# Helical recognition of a bacterial DUF1667 domain

The surface that this binder covers on its target, a bacterial DUF1667 domain-containing protein, centres on strands rich in threonine and valine. Beside them lies a helix that offers hydrophobic side chains among charged ones, and loops line the rim. The binder, an 89-residue miniprotein with three helices, meets this surface mainly through its second and third. All structures and binding outcomes described here are computational estimates, and none has been measured.

Target sequence: MNEAKTLTCIVCPIGCTIDIKKENNGFMINGNKCKRGEKYAIEELTAPKRIVTTTVKVNNSVHPVVSVKTSEPVPKEKIFDIMEVISNTEVTAPVKIGDIIVKDILDTGVDIVATRNAKEI

Starting binder sequence: SEDIDREAEKIFEQFEKIIKTLEDKKESKEDIKDHVSKFILKFLKLLEEFIEFFDDDDDDDEEYHKFAEKFYEHKKKILELIKKRFNRK

Computed backbone of the complex, before any changes:
């Protein structure tokens, strides 16, 4: 399957327009002005889903936030909406590693789980 | 800790310049939103790289907590900026 995309690189302020196409043994990349733009374009074409790692507010805790992640990779298109849900989510300590913070977020079948403990005050 | 503030500011500056360029080219709001999602991934990578630096069983590491709090503050700012630009509620 030949995947091809035209991208705007966000690695630096130049905002290069990059054309990238997957080939049998690599990639055809045109329009990048730097090595980091090449890497960015490859990642955008080859990894349509990814784990999202972020933080969530914790009430009644010694520390006011705890890191969380998606239990499975999610489509990149849903990341902003997932971040909005999490930014409006609060949990109450104690929190243990692996605790489900948000179940089945946005009907994706994916949970948001704690990656660290959050101790109660 | 000062490293995340510096990197976040660079990301915010790049975000603003890219969005203005896209608006000047009269790209649709939907196309700009797609670019925004990719930009959020760049910001999220700051936390991922930082967390890999620490052991999972060090729950009381002050550097982790300080970083996590600053990350949360920057995350809220970037989400608010995006909402204002795209009239989201």
């Amino acid at each position: 399957m030949n995947e091809a995309k035209t991208l705007t690189c966000i690695v630096c302020p130049i905002g290069c327009t990059i054309d990238i196409k997957k080939e049998n043994n690599g990639f055809m990349i045109n329009g990048n002005k730097c090595k980091r733009g090449e890497k960015y374009a490859i990642e955008e074409l080859t990894a349509p889903k990814r784990i999202v790692t972020t933080t969530v507010k914790v009430n009644n805790s010694v520390h006011p936030v705890v890191s969380v992640k998606t239990s499975e990779p999610v489509p990149k298109e849903k990341i902003f909406d997932i971040m909005e849900v999490i930014s409006n989510t609060e949990v109450t300590a104690p929190v243990k590693i692996g605790d489900i913070i948000v179940k089945d977020i946005l009907d994706t079948g994916v949970d948001i789980v704690a990656t660290r403990n959050a101790k109660e005050i | 800790s000062e490293d995340i503030d510096r990197e976040a500011e660079k990301i915010f500056e790049q975000f603003e310049k890219i969005i203005k360029t896209l608006e000047d080219k009269k790209e649709s709001k939907e196309d700009i939103k797609d670019h925004v999602s990719k930009f959020i991934l760049k910001f999220l990578k700051l936390l991922e790289e930082f967390i890999e630096f620490f052991d999972d069983d060090d729950d009381d590491d002050e550097e982790y907590h300080k970083f996590a709090e600053k990350f949360y503050e920057h995350k809220k700012k970037i989400l608010e900026l995006i909402k204002k630009r795209f009239n989201r509620k």

Each variant is made from, and compared with, the parent, meaning the best design so far. Target residues are marked as such, and all others belong to the binder.

## The central strands and the rim

The first variant is Leu44Asn/Ala68Met/Lys75Arg. Leu44 in helix 2 and Lys75 in helix 3 both rest against target Met83, with Lys75 also hydrogen-bonding to the backbone of target Thr55, while Ala68 grazes target Thr55 and Val65. Predicted affinity is essentially unchanged, and the parent stays. Asn44 bonds to the backbone of target Thr53, Met68 reaches target Ser67, and Arg75 adds a bond to target Thr54. These new bonds may only repay the cost of removing water from polar groups.

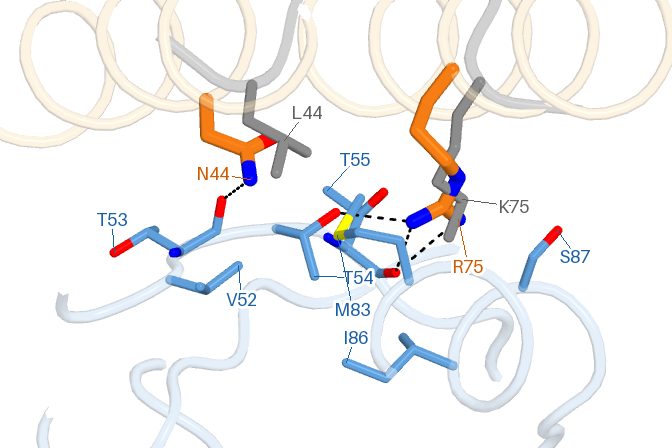
Lys75Arg and Leu44Asn near target Thr53, Thr54, Thr55 and Met83, with old side chains gray, new ones orange and target residues blue. In every panel, a dashed line is a polar contact in that particular model; the text goes by what most predictions agree on, which may be fewer bonds.

In Gln14Glu/Lys38Asp/Asp59Glu/Tyr72His, Gln14 starts against target Cys12 and Pro13, Lys38 against target Glu44, and Asp59 against target Asn117. Tyr72 covers target Thr55, Val56, Lys57 and Val65. The variant is predicted to bind about as well as the parent and is not kept. Glu14 and Asp38 lose contact, Glu59 keeps its partner, and His72 gives up target Lys57 but hydrogen-bonds to target Thr55. Losses at the rim may offset a benefit on the strands.

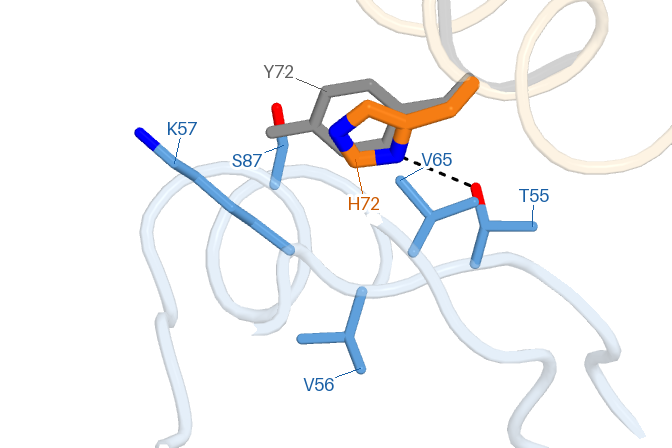
Tyr72His over target Thr55, Val56, Lys57 and Val65.

Phe39Leu/Lys42Asn/Leu47Glu/His74Tyr mostly concerns helix 2. Phe39 touches target Ile10, Lys42 bonds to the backbone of target Ile10 and Val11, and Leu47 lies on target Thr53 and Thr54; His74 has no regular partner. Predicted affinity is lower. The shorter Leu39 and Asn42 lose their contacts, and Glu47 retains only target Thr54. Threonine methyl groups probably suit leucine better than a carboxylate, though the rim losses could also be responsible.

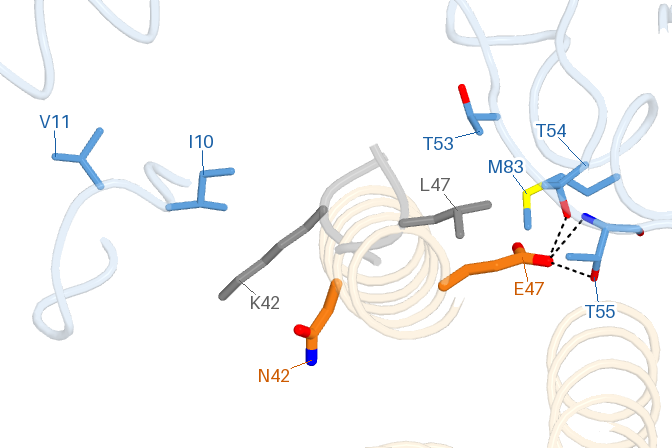
Leu47Glu and Lys42Asn with target Ile10, Val11, Thr53 and Thr54.

Leu44Ala/Asp55Lys/Ile82Val/Lys83Tyr replaces residues that contact target Met83, Arg116, Phe80 and Glu84, respectively. The prediction hardly moves, so the parent remains. Ala44 meets target Thr53 and Val82 stays on target Phe80, while Lys55 and Tyr83 are disengaged. A large side chain seems unnecessary at position 44.

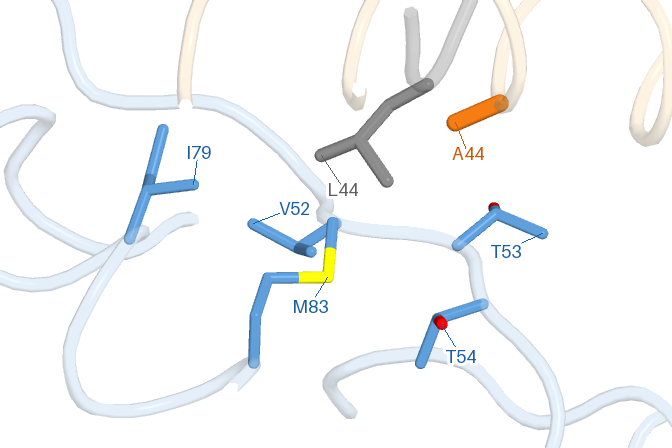
Leu44Ala beside target Val52, Thr53 and Met83.

Next comes Lys38Arg/Glu62Thr/His65Ser. Lys38 adjoins target Glu44, His65 leans on target His63, and Glu62 makes no lasting contact. This variant is predicted to bind more weakly. Arg38 forms a salt bridge with target Glu44 and a hydrogen bond with target Tyr40, but also approaches target Lys5 and Lys76. Repulsion from these like charges may contribute, as may the lost ring packing at position 65, where serine offers only a hydrogen bond.

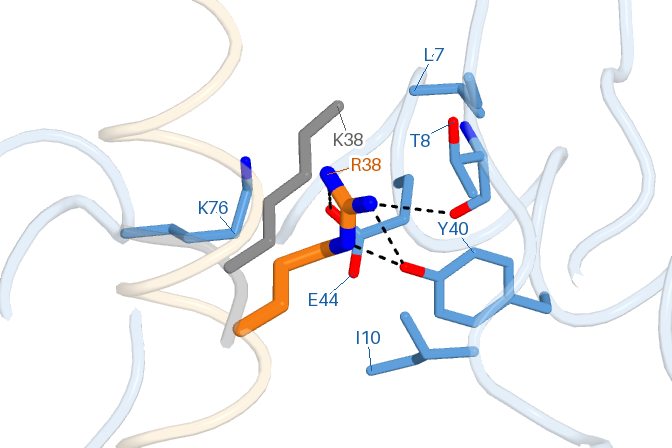
Lys38Arg among target Tyr40, Glu44 and Lys76.

Lys42Leu/Tyr64Glu/Phe71Ala changes the lysine bonded to the backbone of target Ile10 and Val11, together with two aromatics of helix 3. Tyr64 lies against target Ser67 and Arg116, bonding to the serine's side chain and backbone, and Phe71 covers target Thr54 and Thr55. The result is a predicted loss. Leu42 still touches target Ile10 and Glu64 pairs with target Arg116, but Ala71 reaches nothing and Leu47 leaves the strand. An exposed salt bridge is probably poor compensation for the lost packing and hydrogen bonds.

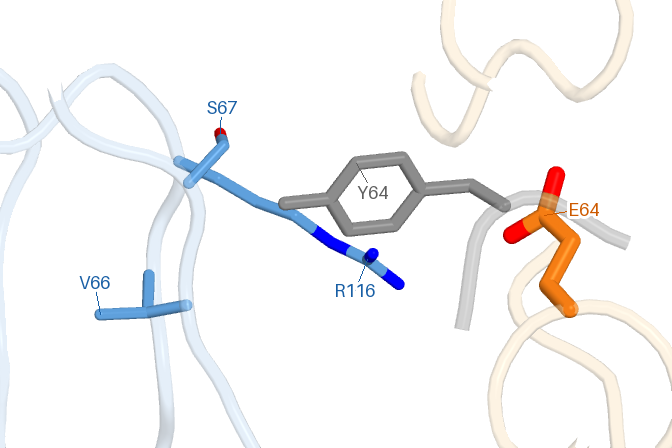
Tyr64Glu next to target Val66, Ser67 and Arg116.

Leu47Arg/His65Asn/Glu69Lys/Lys75Arg involves Leu47 and Lys75 on the target's threonine strand, and His65 and Glu69 on target His63 and Pro64. Predicted affinity falls. Arg47 bonds to target Ser67 and the backbone of target Thr54 but leaves target Thr53. Asn65 bonds to target His63, and Lys69 only skims the proline. Because Arg75 is tolerated in the first variant, the other replacements are likelier causes.

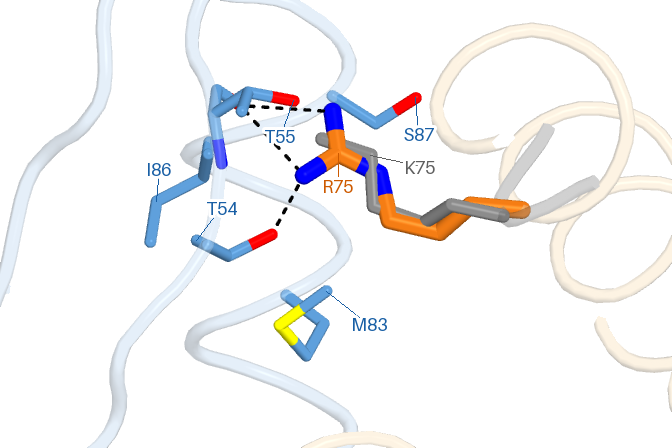
Lys75Arg with target Thr54, Thr55 and Met83.

## The target helix and its border with the strands

In Lys33Arg/Lys38Asn/Tyr72His/Lys89Arg, neither Lys33 nor Lys89 has a consistent partner, Lys38 touches target Glu44, and Tyr72 spans the strands around target Val56. The variant is predicted to bind more tightly and becomes the parent. Asn38 touches target Ile10 and hydrogen-bonds to target Tyr40 and Lys76, His72 again bonds to target Thr55, and both arginines remain free. A neutral amide plausibly suits the mixed charges around position 38, although no replacement is tested alone.

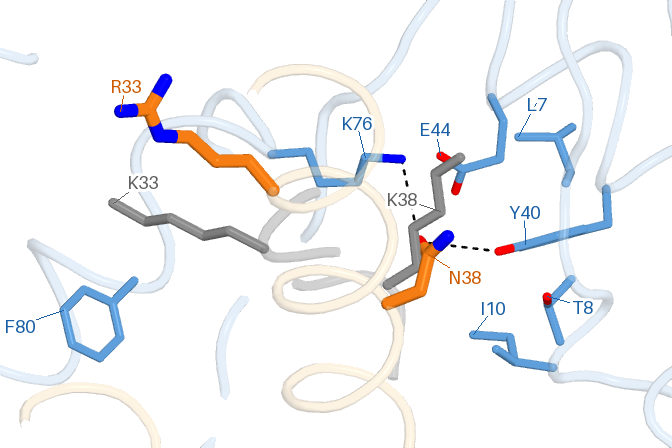
Lys38Asn and Lys33Arg with target Ile10, Tyr40, Lys76 and Phe80.

Ile4Asn/Thr21Glu/Phe86Ile alters positions in helices 1 and 3 that make no sustained contact with the target. Predicted affinity is lower than the new parent's. Ile86 now meets target Phe80, and Asn38 loses its bond to target Tyr40. The contacts explain little here, and the binder's own packing may be disturbed.

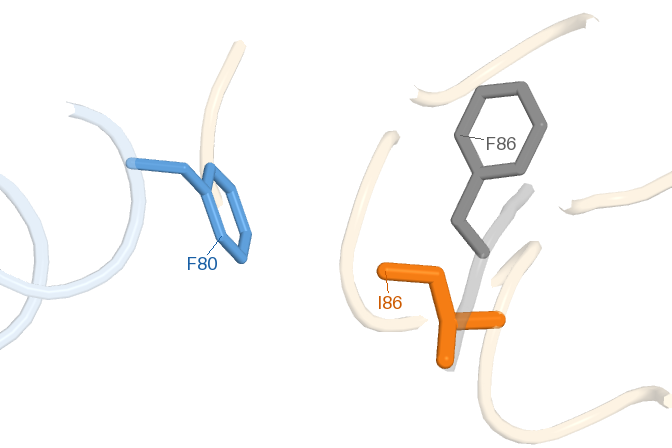
Phe86Ile near target Phe80.

Leu44Ser/Ala68Met/His72Lys starts from Leu44 on target Met83, Ala68 lightly against the strands, and His72 bonded to target Thr55 while covering target Val56 and Val65. The predicted loss is large. Ser44 bonds to the backbone of target Thr53 and Met68 spreads toward target Ser67, whose backbone bond with Tyr64 disappears. Lys72 keeps only target Val65. Similar changes at 44 and 68 are tolerated in the first variant, so suspicion falls on the missing ring at 72.

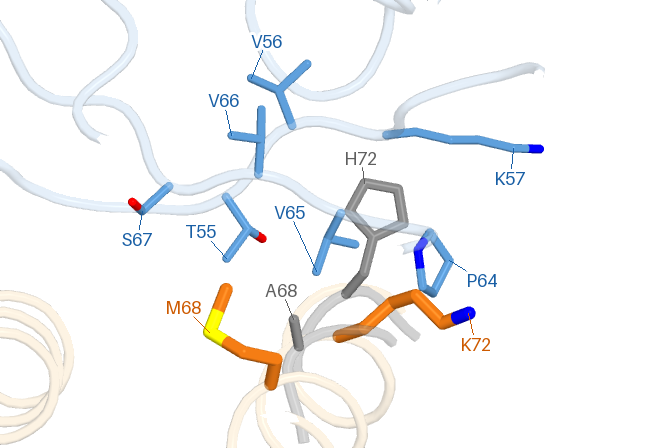
His72Lys and Ala68Met over target Thr55, Val56, Val65 and Ser67.

With Leu44Phe/Leu47Lys/Ile82Val/Arg89Lys, the residues concerned are Leu44 on target Met83, Leu47 on target Thr53 and Thr54, Ile82 on target Phe80, and the free Arg89. Binding is predicted to be much weaker. Phe44 adds target Val52 and Val82 holds its contact, but Lys47 gives up target Thr53, and Ser37 and Asn38 lose their bonds to target Lys76. Bulk at 44, charge at 47, or both may keep helix 2 from seating closely.

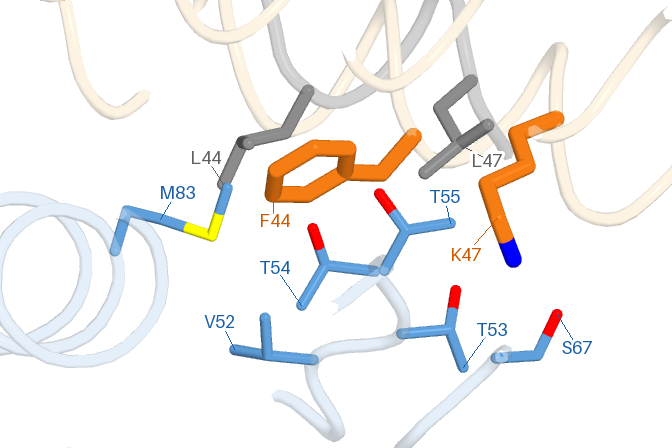
Leu44Phe and Leu47Lys beside target Val52, Thr53, Thr54 and Met83.

Ile40Arg/Lys42Arg/Phe54Leu/Ile82Phe replaces two isoleucines that rest on target Phe80, along with Lys42 and Phe54, which brush target Ile10 and Arg116, respectively. Predicted affinity drops sharply. The binder shifts, and although Arg40, Arg42 and Leu54 contact the same neighbours, Phe82 disengages and the hydrogen bonds to target Lys76 are lost. The surroundings of target Phe80 appear to prefer compact aliphatic groups, but the shift makes individual effects hard to separate.

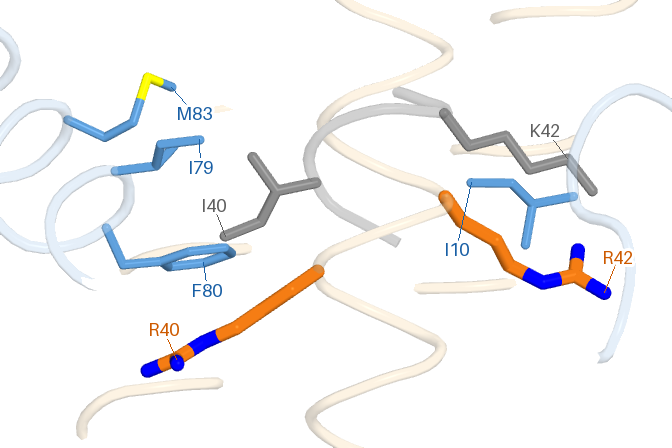
Ile40Arg and Lys42Arg with target Ile10, Ile79, Phe80 and Met83.

In Phe12Met/Leu44Asn/Lys83Arg, Phe12 is outside the interface, Leu44 touches target Met83, and Lys83 forms a salt bridge with target Glu84. Predicted affinity is higher, and all three replacements are carried forward. Asn44 contacts both target Thr53 and Met83, Arg83 lies against target Glu84 while preserving the bridge, and Met12 stays clear of the target. Since Asn44 brings no net gain in the first variant, the benefit may come from its companions or depend on the changed parent.

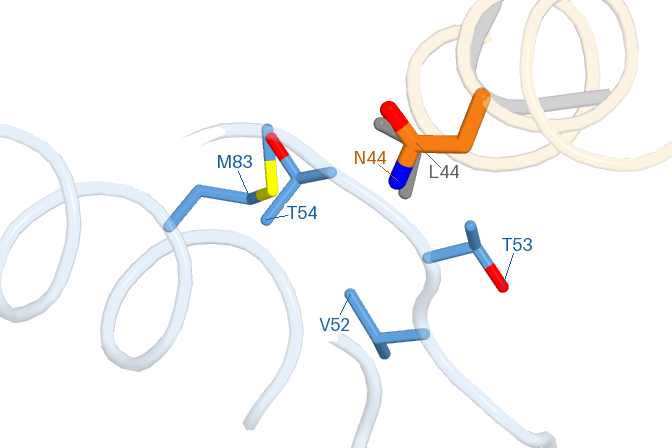
Leu44Asn between target Thr53 and Met83.

Leu47Arg/Ala68Gly/Leu79Val changes Leu47 on target Thr53 and Thr54, the lightly engaged Ala68, and Leu79 on target Phe80 and Met83. The variant is predicted to bind far more weakly. Arg47 abandons the threonines for a bond to target Ser67, Val79 touches only target Glu84, and Asn44 loses its contacts. Nonpolar packing thus gives way on strand and helix together, which probably accounts for the loss. Gly68, still marginal to the interface, may also loosen helix 3.

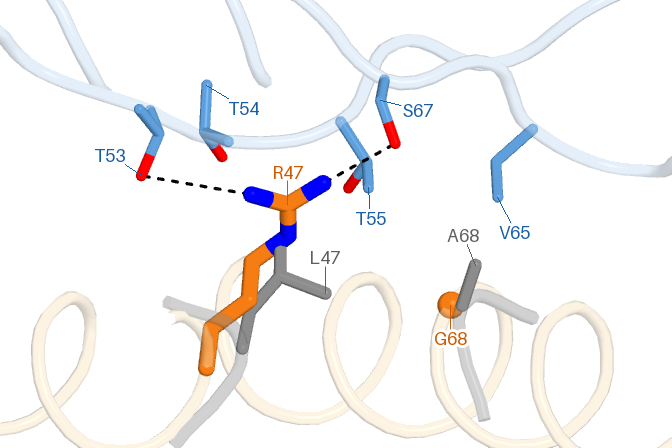
Leu47Arg and Ala68Gly near target Thr53, Thr54, Val65 and Ser67, with the parent superimposed on the new pose.

Tyr64Met/Phe71Leu/Leu79His runs along helix 3, where Tyr64 holds target Ser67 and Arg116, Phe71 covers target Thr54 and Thr55, and Leu79 meets target Phe80 and Met83. A large predicted loss follows. Met64 and Leu71 make no stable contact and the binder moves, while His79 keeps the leucine's neighbours and adds target Glu84. Hydrophobicity alone seems unable to stand in for the rings at 64 and 71, though a polar residue at 79 may share the blame.

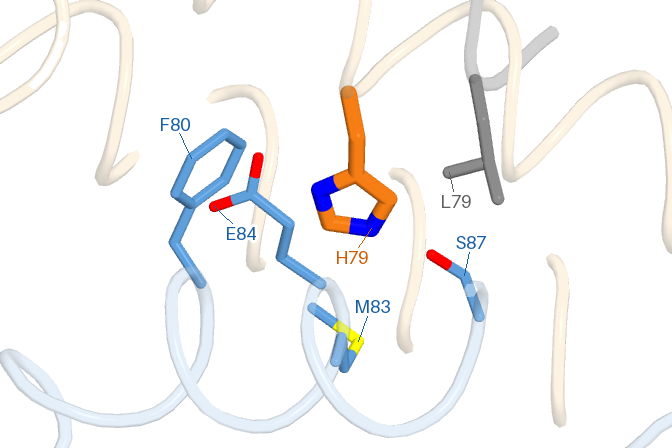
Leu79His against target Phe80, Met83 and Glu84, with the parent overlaid on the new pose.

## Polar contacts along the helix, loop and strand

Before the replacements Ser37Thr/Phe54Tyr/His65Asn, Ser37 bonds to the backbone of target Lys76, Phe54 grazes target Arg116, and His65 rests on target His63. Predicted affinity is about level, and the parent is retained. Thr37 trades the hydrogen bond for contact with target Ile79, which Ile40 relinquishes. Tyr54 remains peripheral, and Asn65 both touches and bonds to target His63. These look like even exchanges.

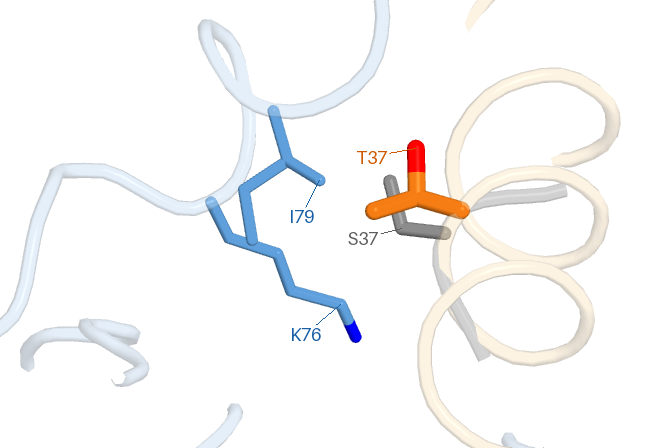
Ser37Thr by target Lys76 and Ile79, with the parent aligned to the new pose.

Leu47Gly/His65Asn/Lys75Met/Phe86Ile involves Leu47 on the target threonines, His65 on target His63, Lys75 on target Met83 and the backbone of target Thr55, and the unengaged Phe86. Predicted affinity is far lower. Gly47 and Ile86 have no partners, Asn44 disengages, and Met75 keeps target Met83 but cannot donate the backbone bond. Asn65 behaves as in the preceding variant, so the gap at 47 and the missing donor at 75 are likelier causes, perhaps with Ile86.

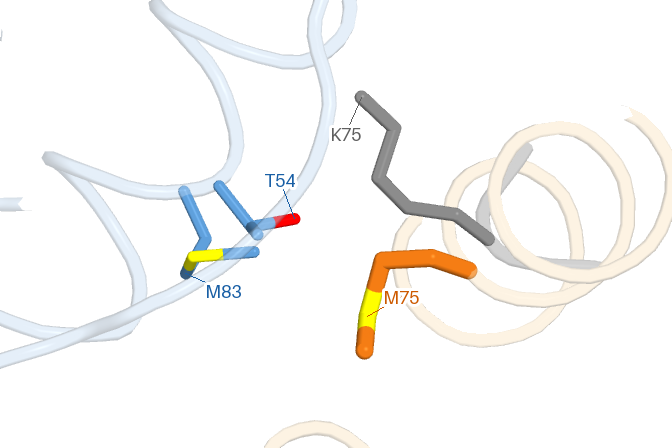
Lys75Met near target Thr54 and Met83, with the parent superimposed on the new pose.

Ser37Thr/Asp61Glu/His65Asn revisits the partners of target Lys76 and His63 and includes Asp61, which just reaches target Arg116. No appreciable change in binding is predicted, and the parent stands. Thr37 again reaches target Ile79, Asn65 bonds to target His63, and Glu61 is out of contact. These edge positions seem to accept modest polar substitutions.

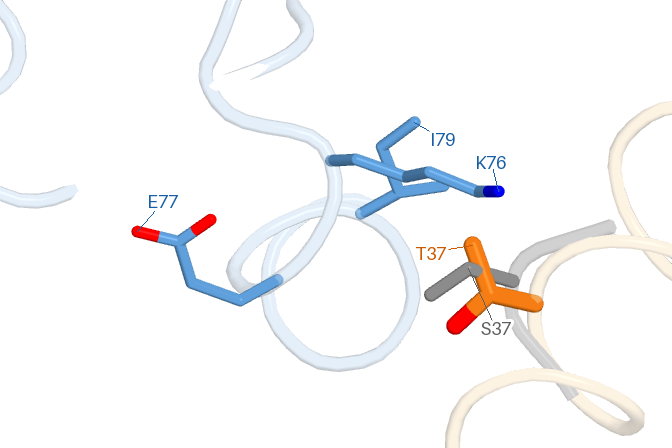
Ser37Thr alongside target Lys76, Glu77 and Ile79.

## The interface as a whole

The best design overall carries Phe12Met/Lys33Arg/Lys38Asn/Leu44Asn/Tyr72His/Lys83Arg/Lys89Arg. It is predicted to bind much more tightly than the starting binder, and its interface is modelled with confidence.

Final binder sequence: SEDIDREAEKIMEQFEKIIKTLEDKKESKEDIRDHVSNFILKFNKLLEEFIEFFDDDDDDDEEYHKFAEKFHEHKKKILELIRKRFNRR

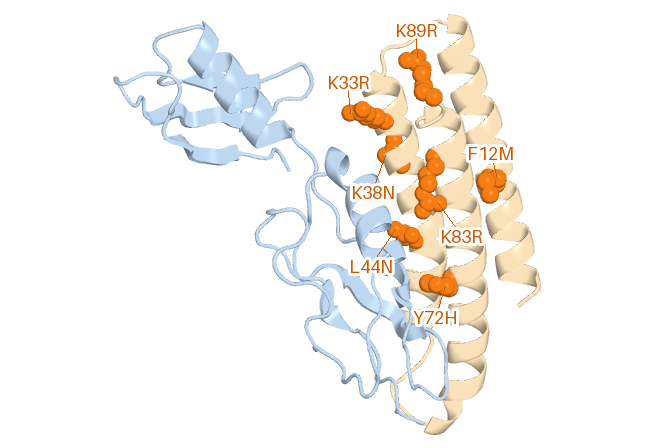
The whole final complex, with the target pale blue, the binder pale orange and side chains that differ from the start as orange spheres.

The predictions favor a binder that covers the target's threonine strand and hydrophobic helix together, though each preference is inferred from replacements made in groups. On the strands, they favor leucine at 47, tyrosine at 64 for target Ser67, an aromatic ring at 71, a ring such as histidine at 72, and a long hydrogen-bond donor at 75 for the backbone of target Thr55. Around target Phe80 and Met83, they favor aliphatic side chains at 40, 79 and 82, with a modestly sized residue such as asparagine at 44. At the edges, the favored design offers a neutral amide at 38 to target Lys76 and an arginine at 83 to target Glu84.

The predictions disfavor variants with charge or glycine at 47, a missing ring at 64, 71 or 72, a shorter or polar residue at 79, arginine at 40, or phenylalanine at 44 or 82. Where such variants lose central packing, their new hydrogen bonds and salt bridges do not restore the predicted affinity.